# Nanobody design review: the helical face of YhcF

The surface covered by this nanobody lay mostly on the helices of YhcF, an uncharacterized helix-turn-helix transcriptional regulator from Bacillus subtilis. It mixed aromatic and aliphatic side chains with charges of both signs, and took in a few loop residues.

Target sequence: MDNQFQSSKPIYLQIADQIFYRLVRKELLPGDKLPSVREMAIQTKVNPNTIQRTYSEMERLGIVETRRGQGTFIAEKAEIVDELKDKLTREVLEGFVKQMKELGLTKEEMLEGIKTFTEGG

Starting nanobody (VHH): QWQLVESGGGLVQAGGSLRLSCTASGRSIIFTNMGWYRQTAGNEREWVAYIYYLGATEYADSVKGRFTISRDNAKNTVYLQMNSLKPEDTAVYYCAADEFGASAADGLERVTSWGQGTPVTVSS

Here is the predicted structure of the unmutated complex.
Amino acid sequence: MDNQFQSSKPIYLQIADQIFYRLVRKELLPGDKLPSVREMAIQTKVNPNTIQRTYSEMERLGIVETRRGQGTFIAEKAEIVDELKDKLTREVLEGFVKQMKELGLTKEEMLEGIKTFTEGG
Amino acid sequence: QWQLVESGGGLVQAGGSLRLSCTASGRSIIFTNMGWYRQTAGNEREWVAYIYYLGATEYADSVKGRFTISRDNAKNTVYLQMNSLKPEDTAVYYCAADEFGASAADGLERVTSWGQGTPVTVSS
């Protein structure tokens, strides 16, 4: 339906995270063209100025590049995607460990649980 | 493994300026949200400034307009420029890496790596 954004985090960061997720999942590849600012604004129901800010900040980090008259493209640097994947993976692992500690699990119980779950899967 | 090394604290007259630095080693800060926190004697540690990995910044109301957080990813370093210092800014200042946080509001509870702290004293 519509995108649900967290109120505590700037919307332009949340849009960037959505694009990064697609990059890590290989639904977007280096060299792929992103939707135009107008197209992305329509798709996300977000103000075009916010989309422009998102693309500008991603370009400053070297994740995308603007090609005059052609639009905005995913940069060809493979190492940045690896760093993004590492970041997202660590976030998932930390959340898992935190929740397991809240349940009272020890390190050994967490490891055994993962082993059992993935072997049973 | 992260190590955070803080520097730049000291004694300064009210109205003066200090620049704190926090250099990380062991890992790149390029996709890490970073924050500055401070603690006065007898009180809980409080949030001061936060910088998202894409460069957005947020500040506690008490420092807004006077403090500026910034990052230099090439040097793996985060800075806190503190201007127009007041005696109330006297505290131990801590740098923190928020590897797993989504927002400044959650940063204190989610911090997994702290520096040793750098004391700042603002004399009247």

On the target, the site ran from the S8–P10 loop along a helical stretch between Y12 and Y21, and included parts of E57–I63 and I80–E94. Numbering is sequential along each chain and follows no antibody scheme.

The complexes were modeled and the binding outcomes predicted from them, so nothing here was measured. A script chose the mutations, all in the nanobody, and each candidate was compared with the parent sequence, meaning the best design up to that point. The starting nanobody could not be placed reliably on the target.

## Candidate 1: E99P

E99P replaced a flexible, acidic CDR3 residue, which had no dependable contacts, with a rigid proline. The prediction marked it as probably a neutral change, with both sequences faring equally poorly. The variant also lacked a defined position, so restricting the loop here was apparently not enough. The parent sequence stayed.

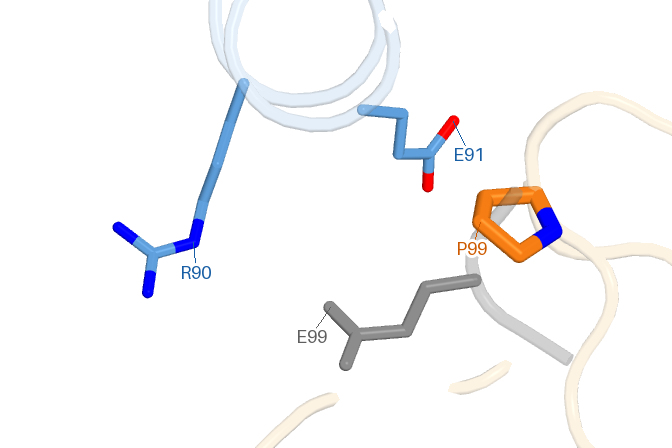
E99P is shown with target R90 and E91, with the old side chain in gray, the new one in orange and target residues in blue. Only one of the repeated predictions is pictured each time, with dashes for its possible hydrogen bonds; only those that persist from model to model count as bonds in the text.

## Candidate 2: S103D and R110V

These CDR3 mutations added an acid and removed a base, at positions with no established target partners. The bottom line was that predicted binding remained just as poor. Making the loop more negative produced no credible binding mode, and neither mutation was kept.

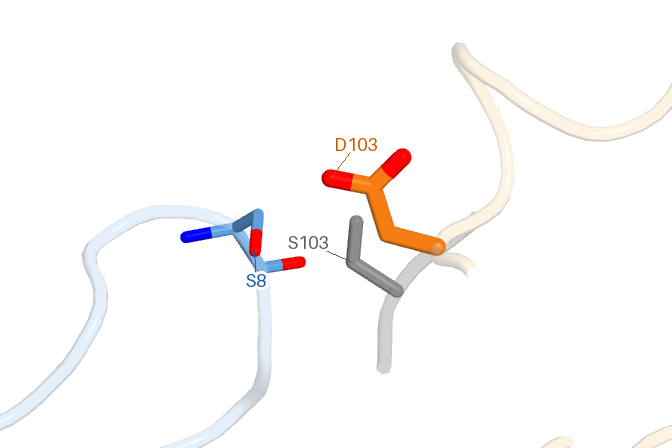
S103D is shown with target S8.

## Candidate 3: E99P and S103T

Here E99P came with S103T, which kept a hydroxyl and added a methyl branch. Neither original residue had an assignable contact. On a quick pass, the pair seemed binding-neutral in the model. Placement remained too uncertain to interpret either side chain, and the parent sequence was retained.

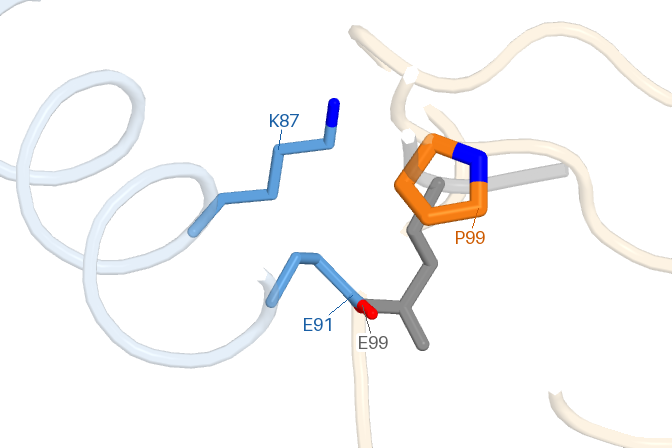
E99P is shown with target K87 and E91, with the old binder laid onto the new pose.

## Candidate 4: Y53W

Y53W enlarged a CDR2 aromatic residue whose partners were undefined. Of the parent sequence and the variant, neither was predicted to be the better binder, and both fared poorly. The broader ring did not settle the nanobody on the target, and it was dropped.

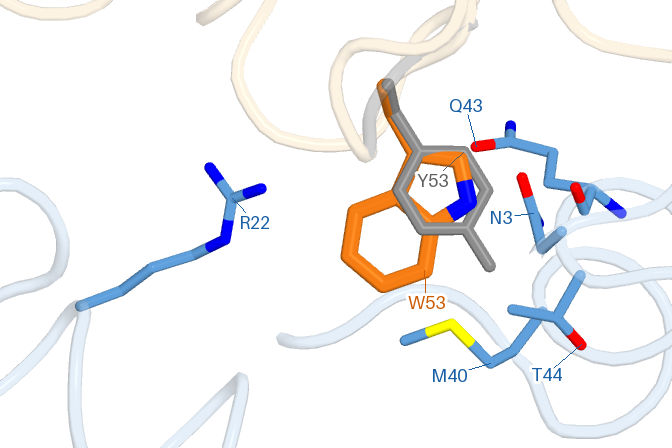
Y53W is shown with target N3, R22, M40, Q43 and T44, with the old binder laid onto the new pose.

## Candidate 5: I30Y

In CDR1, I30Y exchanged a branched aliphatic residue with no reliable contacts for a larger, partly polar ring. This was computed to be probably neutral, leaving the design as poor as before. No trustworthy interface emerged, and the starting sequence remained the parent.

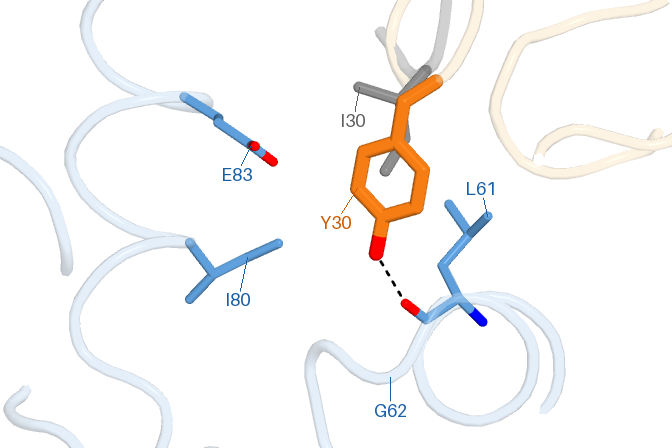
I30Y is shown with target L61, G62, I80 and E83.

## Candidate 6: L54I

L54I moved the branch point of a CDR2 side chain closer to the backbone. The leucine had no defined partners. The bottom line was slightly improved predicted binding. The complex was still uncertain, so no contact explained the small gain. L54I was carried forward.

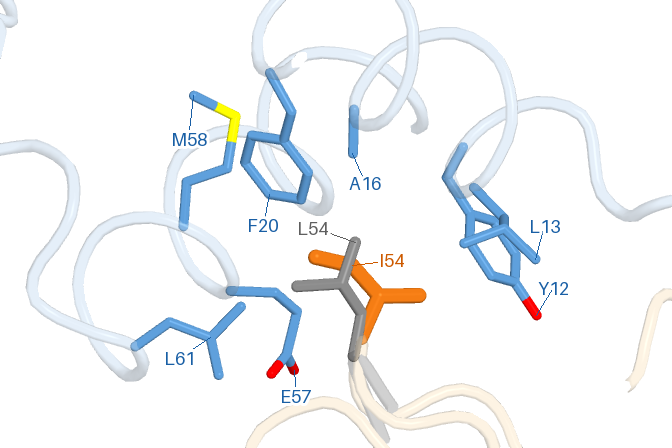
L54I is shown with target Y12, L13, A16, F20, E57, M58 and L61.

## Candidate 7: Y53W

Y53W was now made beside I54, with Y53 still lacking dependable contacts. A quick pass over the prediction suggested that it hurt binding. The variant had no reliable placement to show why. Tryptophan had now failed to help next to either leucine or isoleucine, and Y53 stayed.

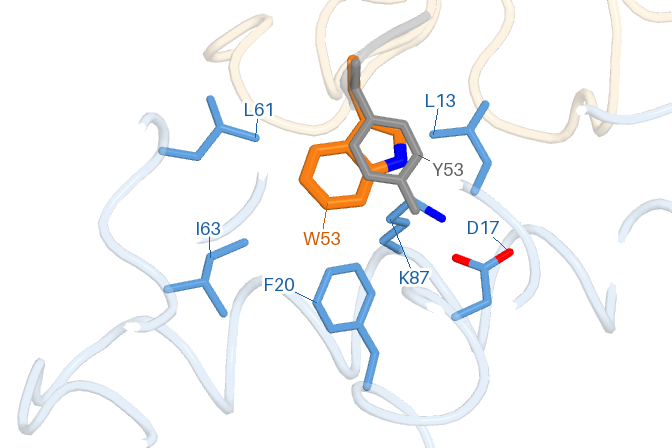
Y53W is shown with target L13, D17, F20, L61, I63 and K87.

## Candidate 8: D98Y

D98Y replaced a short acid at the start of CDR3, without known partners, with an uncharged aromatic residue. Of the two sequences, the better predicted binder was the variant, which became the parent sequence.

For the first time the nanobody took up a defined position, although Y98 itself only grazed target E91. Such a light contact did not account for the gain. Removing a negative charge near E91 may have eased repulsion, or the ring may have supported a useful CDR3 shape.

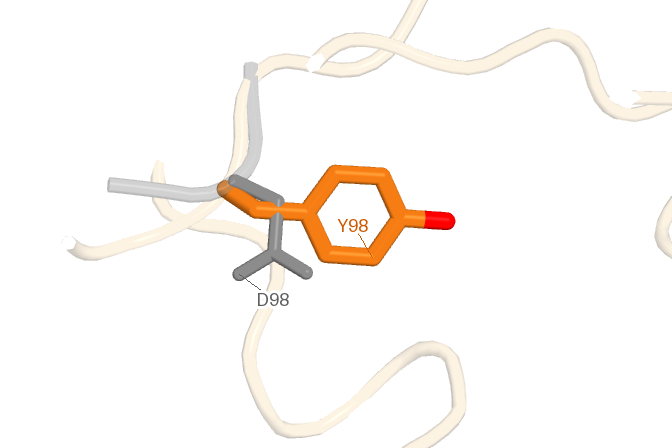
D98Y is shown with the old binder laid onto the new pose and no target residue near enough to draw.

## Candidate 9: E99G and S103T

E99G removed a side chain that brushed target E91, while S103T enlarged one that rested against target K9. The prediction marked the variant as probably a far worse binder.

The defined binding mode disappeared. Glycine may have loosened CDR3, or threonine may have fitted poorly against K9, but the pair did not separate these effects. Both mutations were discarded.

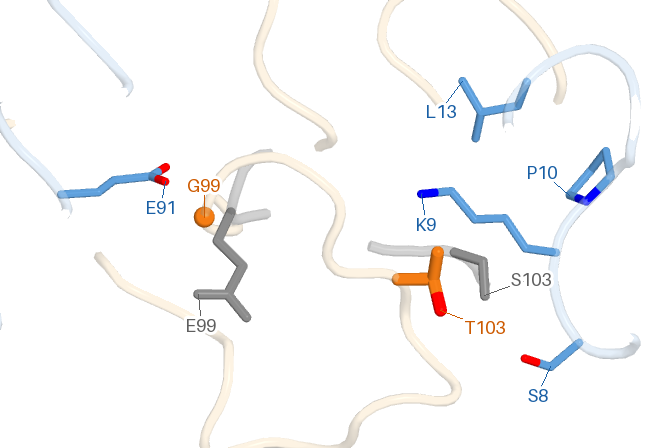
E99G and S103T are shown with target S8, K9, P10, L13 and E91.

## Candidate 10: N33M and Y53V

N33M altered a CDR1 residue in marginal contact with target L13. Y53V removed a ring that lay against target L13 and F20 and hydrogen-bonded to D17. On balance, predicted binding was about unaffected.

M33 made no persistent target contact, and V53 kept only F20. Binder I30 gained packing with target I80, as did binder I54 with F20, and binder R110 no longer sat near the like charge of target K9. However, binder Y52 and F100 lost their packing with target P10 and D17, respectively. These gains and losses plausibly canceled, and the parent sequence stayed.

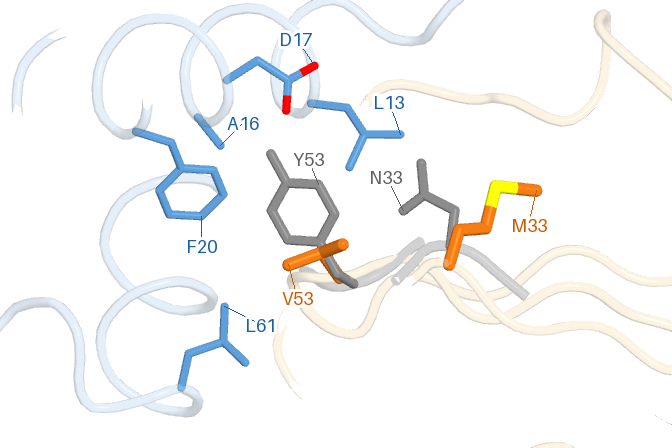
N33M and Y53V are shown with target L13, A16, D17, F20 and L61.

## Candidate 11: N33S and I54L

N33S shortened the residue that skimmed target L13, and I54L restored leucine where isoleucine had nestled against target Y12, L13 and A16. On a quick pass, the pair seemed to help modeled binding, and both mutations were carried forward.

S33 had no lasting target contact. L54 kept Y12 and L13, reached target E57 and L61, and formed a backbone hydrogen bond with R60. Binder Y52 gained packing against target K9 and the R110–K9 like-charge pairing disappeared, while binder Y53 lost L13.

Leucine may have spanned the two helical stretches better in this setting, or serine may have made room for the loops to shift. Neither could take sole credit, particularly since isoleucine had been slightly favored earlier.

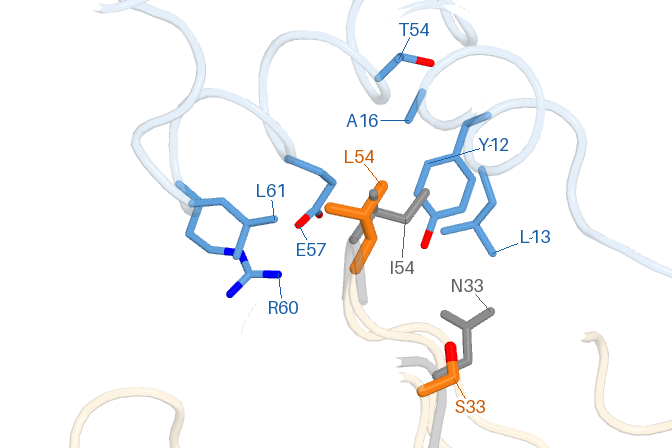
N33S and I54L are shown with target Y12, L13, A16, T54, E57, R60 and L61.

## Candidate 12: E99P

E99P was applied to a parent sequence in which E99 sat against target E91. Between that parent and the variant, the prediction favored the variant, and it became the new parent.

P99 maintained the packing against E91. Proline probably helped by removing an acid beside another acid while stiffening CDR3. The same mutation had made no difference in candidate 1, which suggested that it needed an established interface.

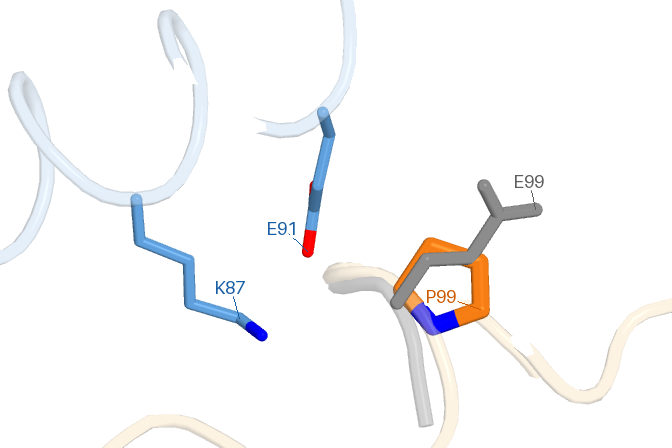
E99P is shown with target K87 and E91.

## Candidate 13: P99R

P99R put a long, positive side chain where proline had rested on target E91. The model marked it as probably a worse binder.

R99 still lay against E91 and hydrogen-bonded to its backbone, and binder Q1 gained contact with target R90. However, binder R27 lost its salt bridge to target E94, and binder F31 lost its packing against target K87. The larger, more flexible residue seemingly cost more across the interface than it gained locally. P99 was retained.

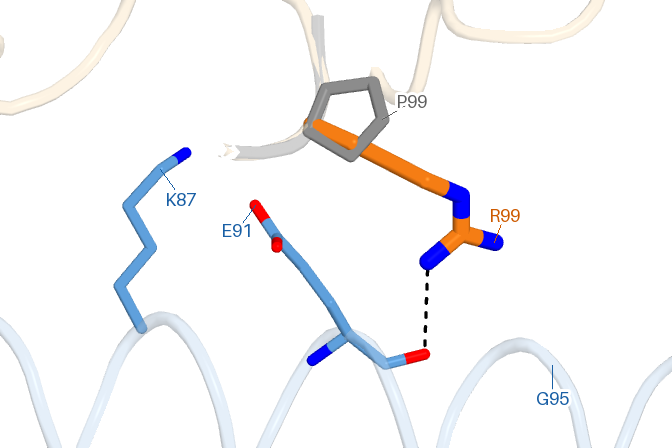
P99R is shown with target K87, E91 and G95.

## Candidate 14: P99G

P99G removed the ring that contacted target E91 and freed the backbone. The bottom line was poorer predicted binding.

G99 scarcely reached E91. Binder Y52 also lost target K9, and binder A56 lost its backbone hydrogen bond to target Y12. Since glycine is as uncharged as proline, the result pointed to a role for proline's shape or rigidity. The parent sequence stayed.

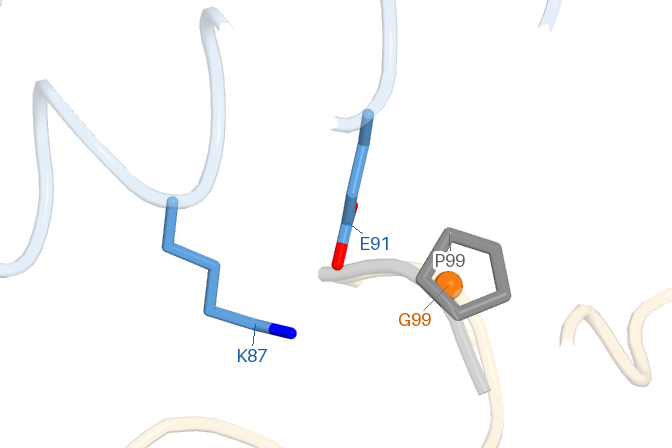
P99G is shown with target K87 and E91.

## The resulting design: N33S, D98Y and E99P

The best design overall was candidate 12: QWQLVESGGGLVQAGGSLRLSCTASGRSIIFTSMGWYRQTAGNEREWVAYIYYLGATEYADSVKGRFTISRDNAKNTVYLQMNSLKPEDTAVYYCAAYPFGASAADGLERVTSWGQGTPVTVSS

It was predicted to bind far better than the start, with moderate confidence in the modeled interface. Position 54 had returned to its original leucine.

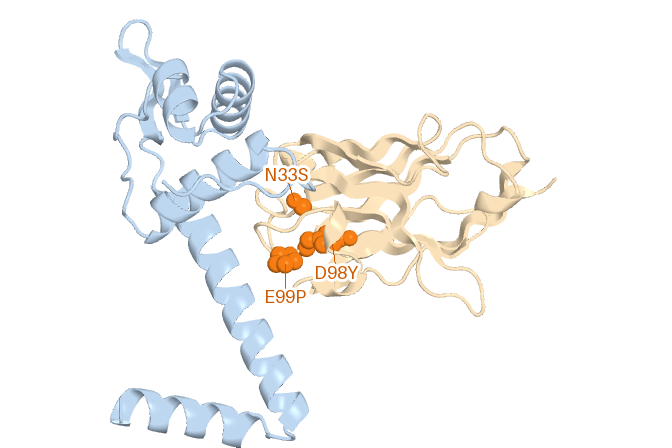
The whole final complex is shown with the target in pale blue, the binder in pale orange and the side chains changed by N33S, D98Y and E99P as orange spheres.

## What the predictions favored on this surface

The modeled interface rested on aromatic and aliphatic side chains. Binder F31 covered target F20, I80, L84 and K87, while binder F100 covered D17, F20, Y21, L84 and L88. Binder Y52 lay over target K9, P10 and L13. None of these three was mutated, so their importance was inferred from contacts. Binder L54 linked target Y12 and L13 to E57 and L61, with binder I30 also meeting L61.

Polar contacts supplemented this packing. Binder R27 paired with target E94 despite the nearby positive R90, and binder T32 and Y53 hydrogen-bonded to target K87 and D17, respectively. Y53 also met F20, though valine was tolerated there alongside N33M. Backbone hydrogen bonds joined binder L54, A56, F100 and G101 to target R60, Y12, E91 and K9, in that order.

The predictions favored tyrosine at 98 and proline at 99 over acids near target E91, along with a small serine at 33 paired with leucine at 54. They argued against arginine or glycine at 99, and especially against glycine there combined with threonine at 103. Tryptophan at 53, tried only before the interface was defined, offered no predicted benefit.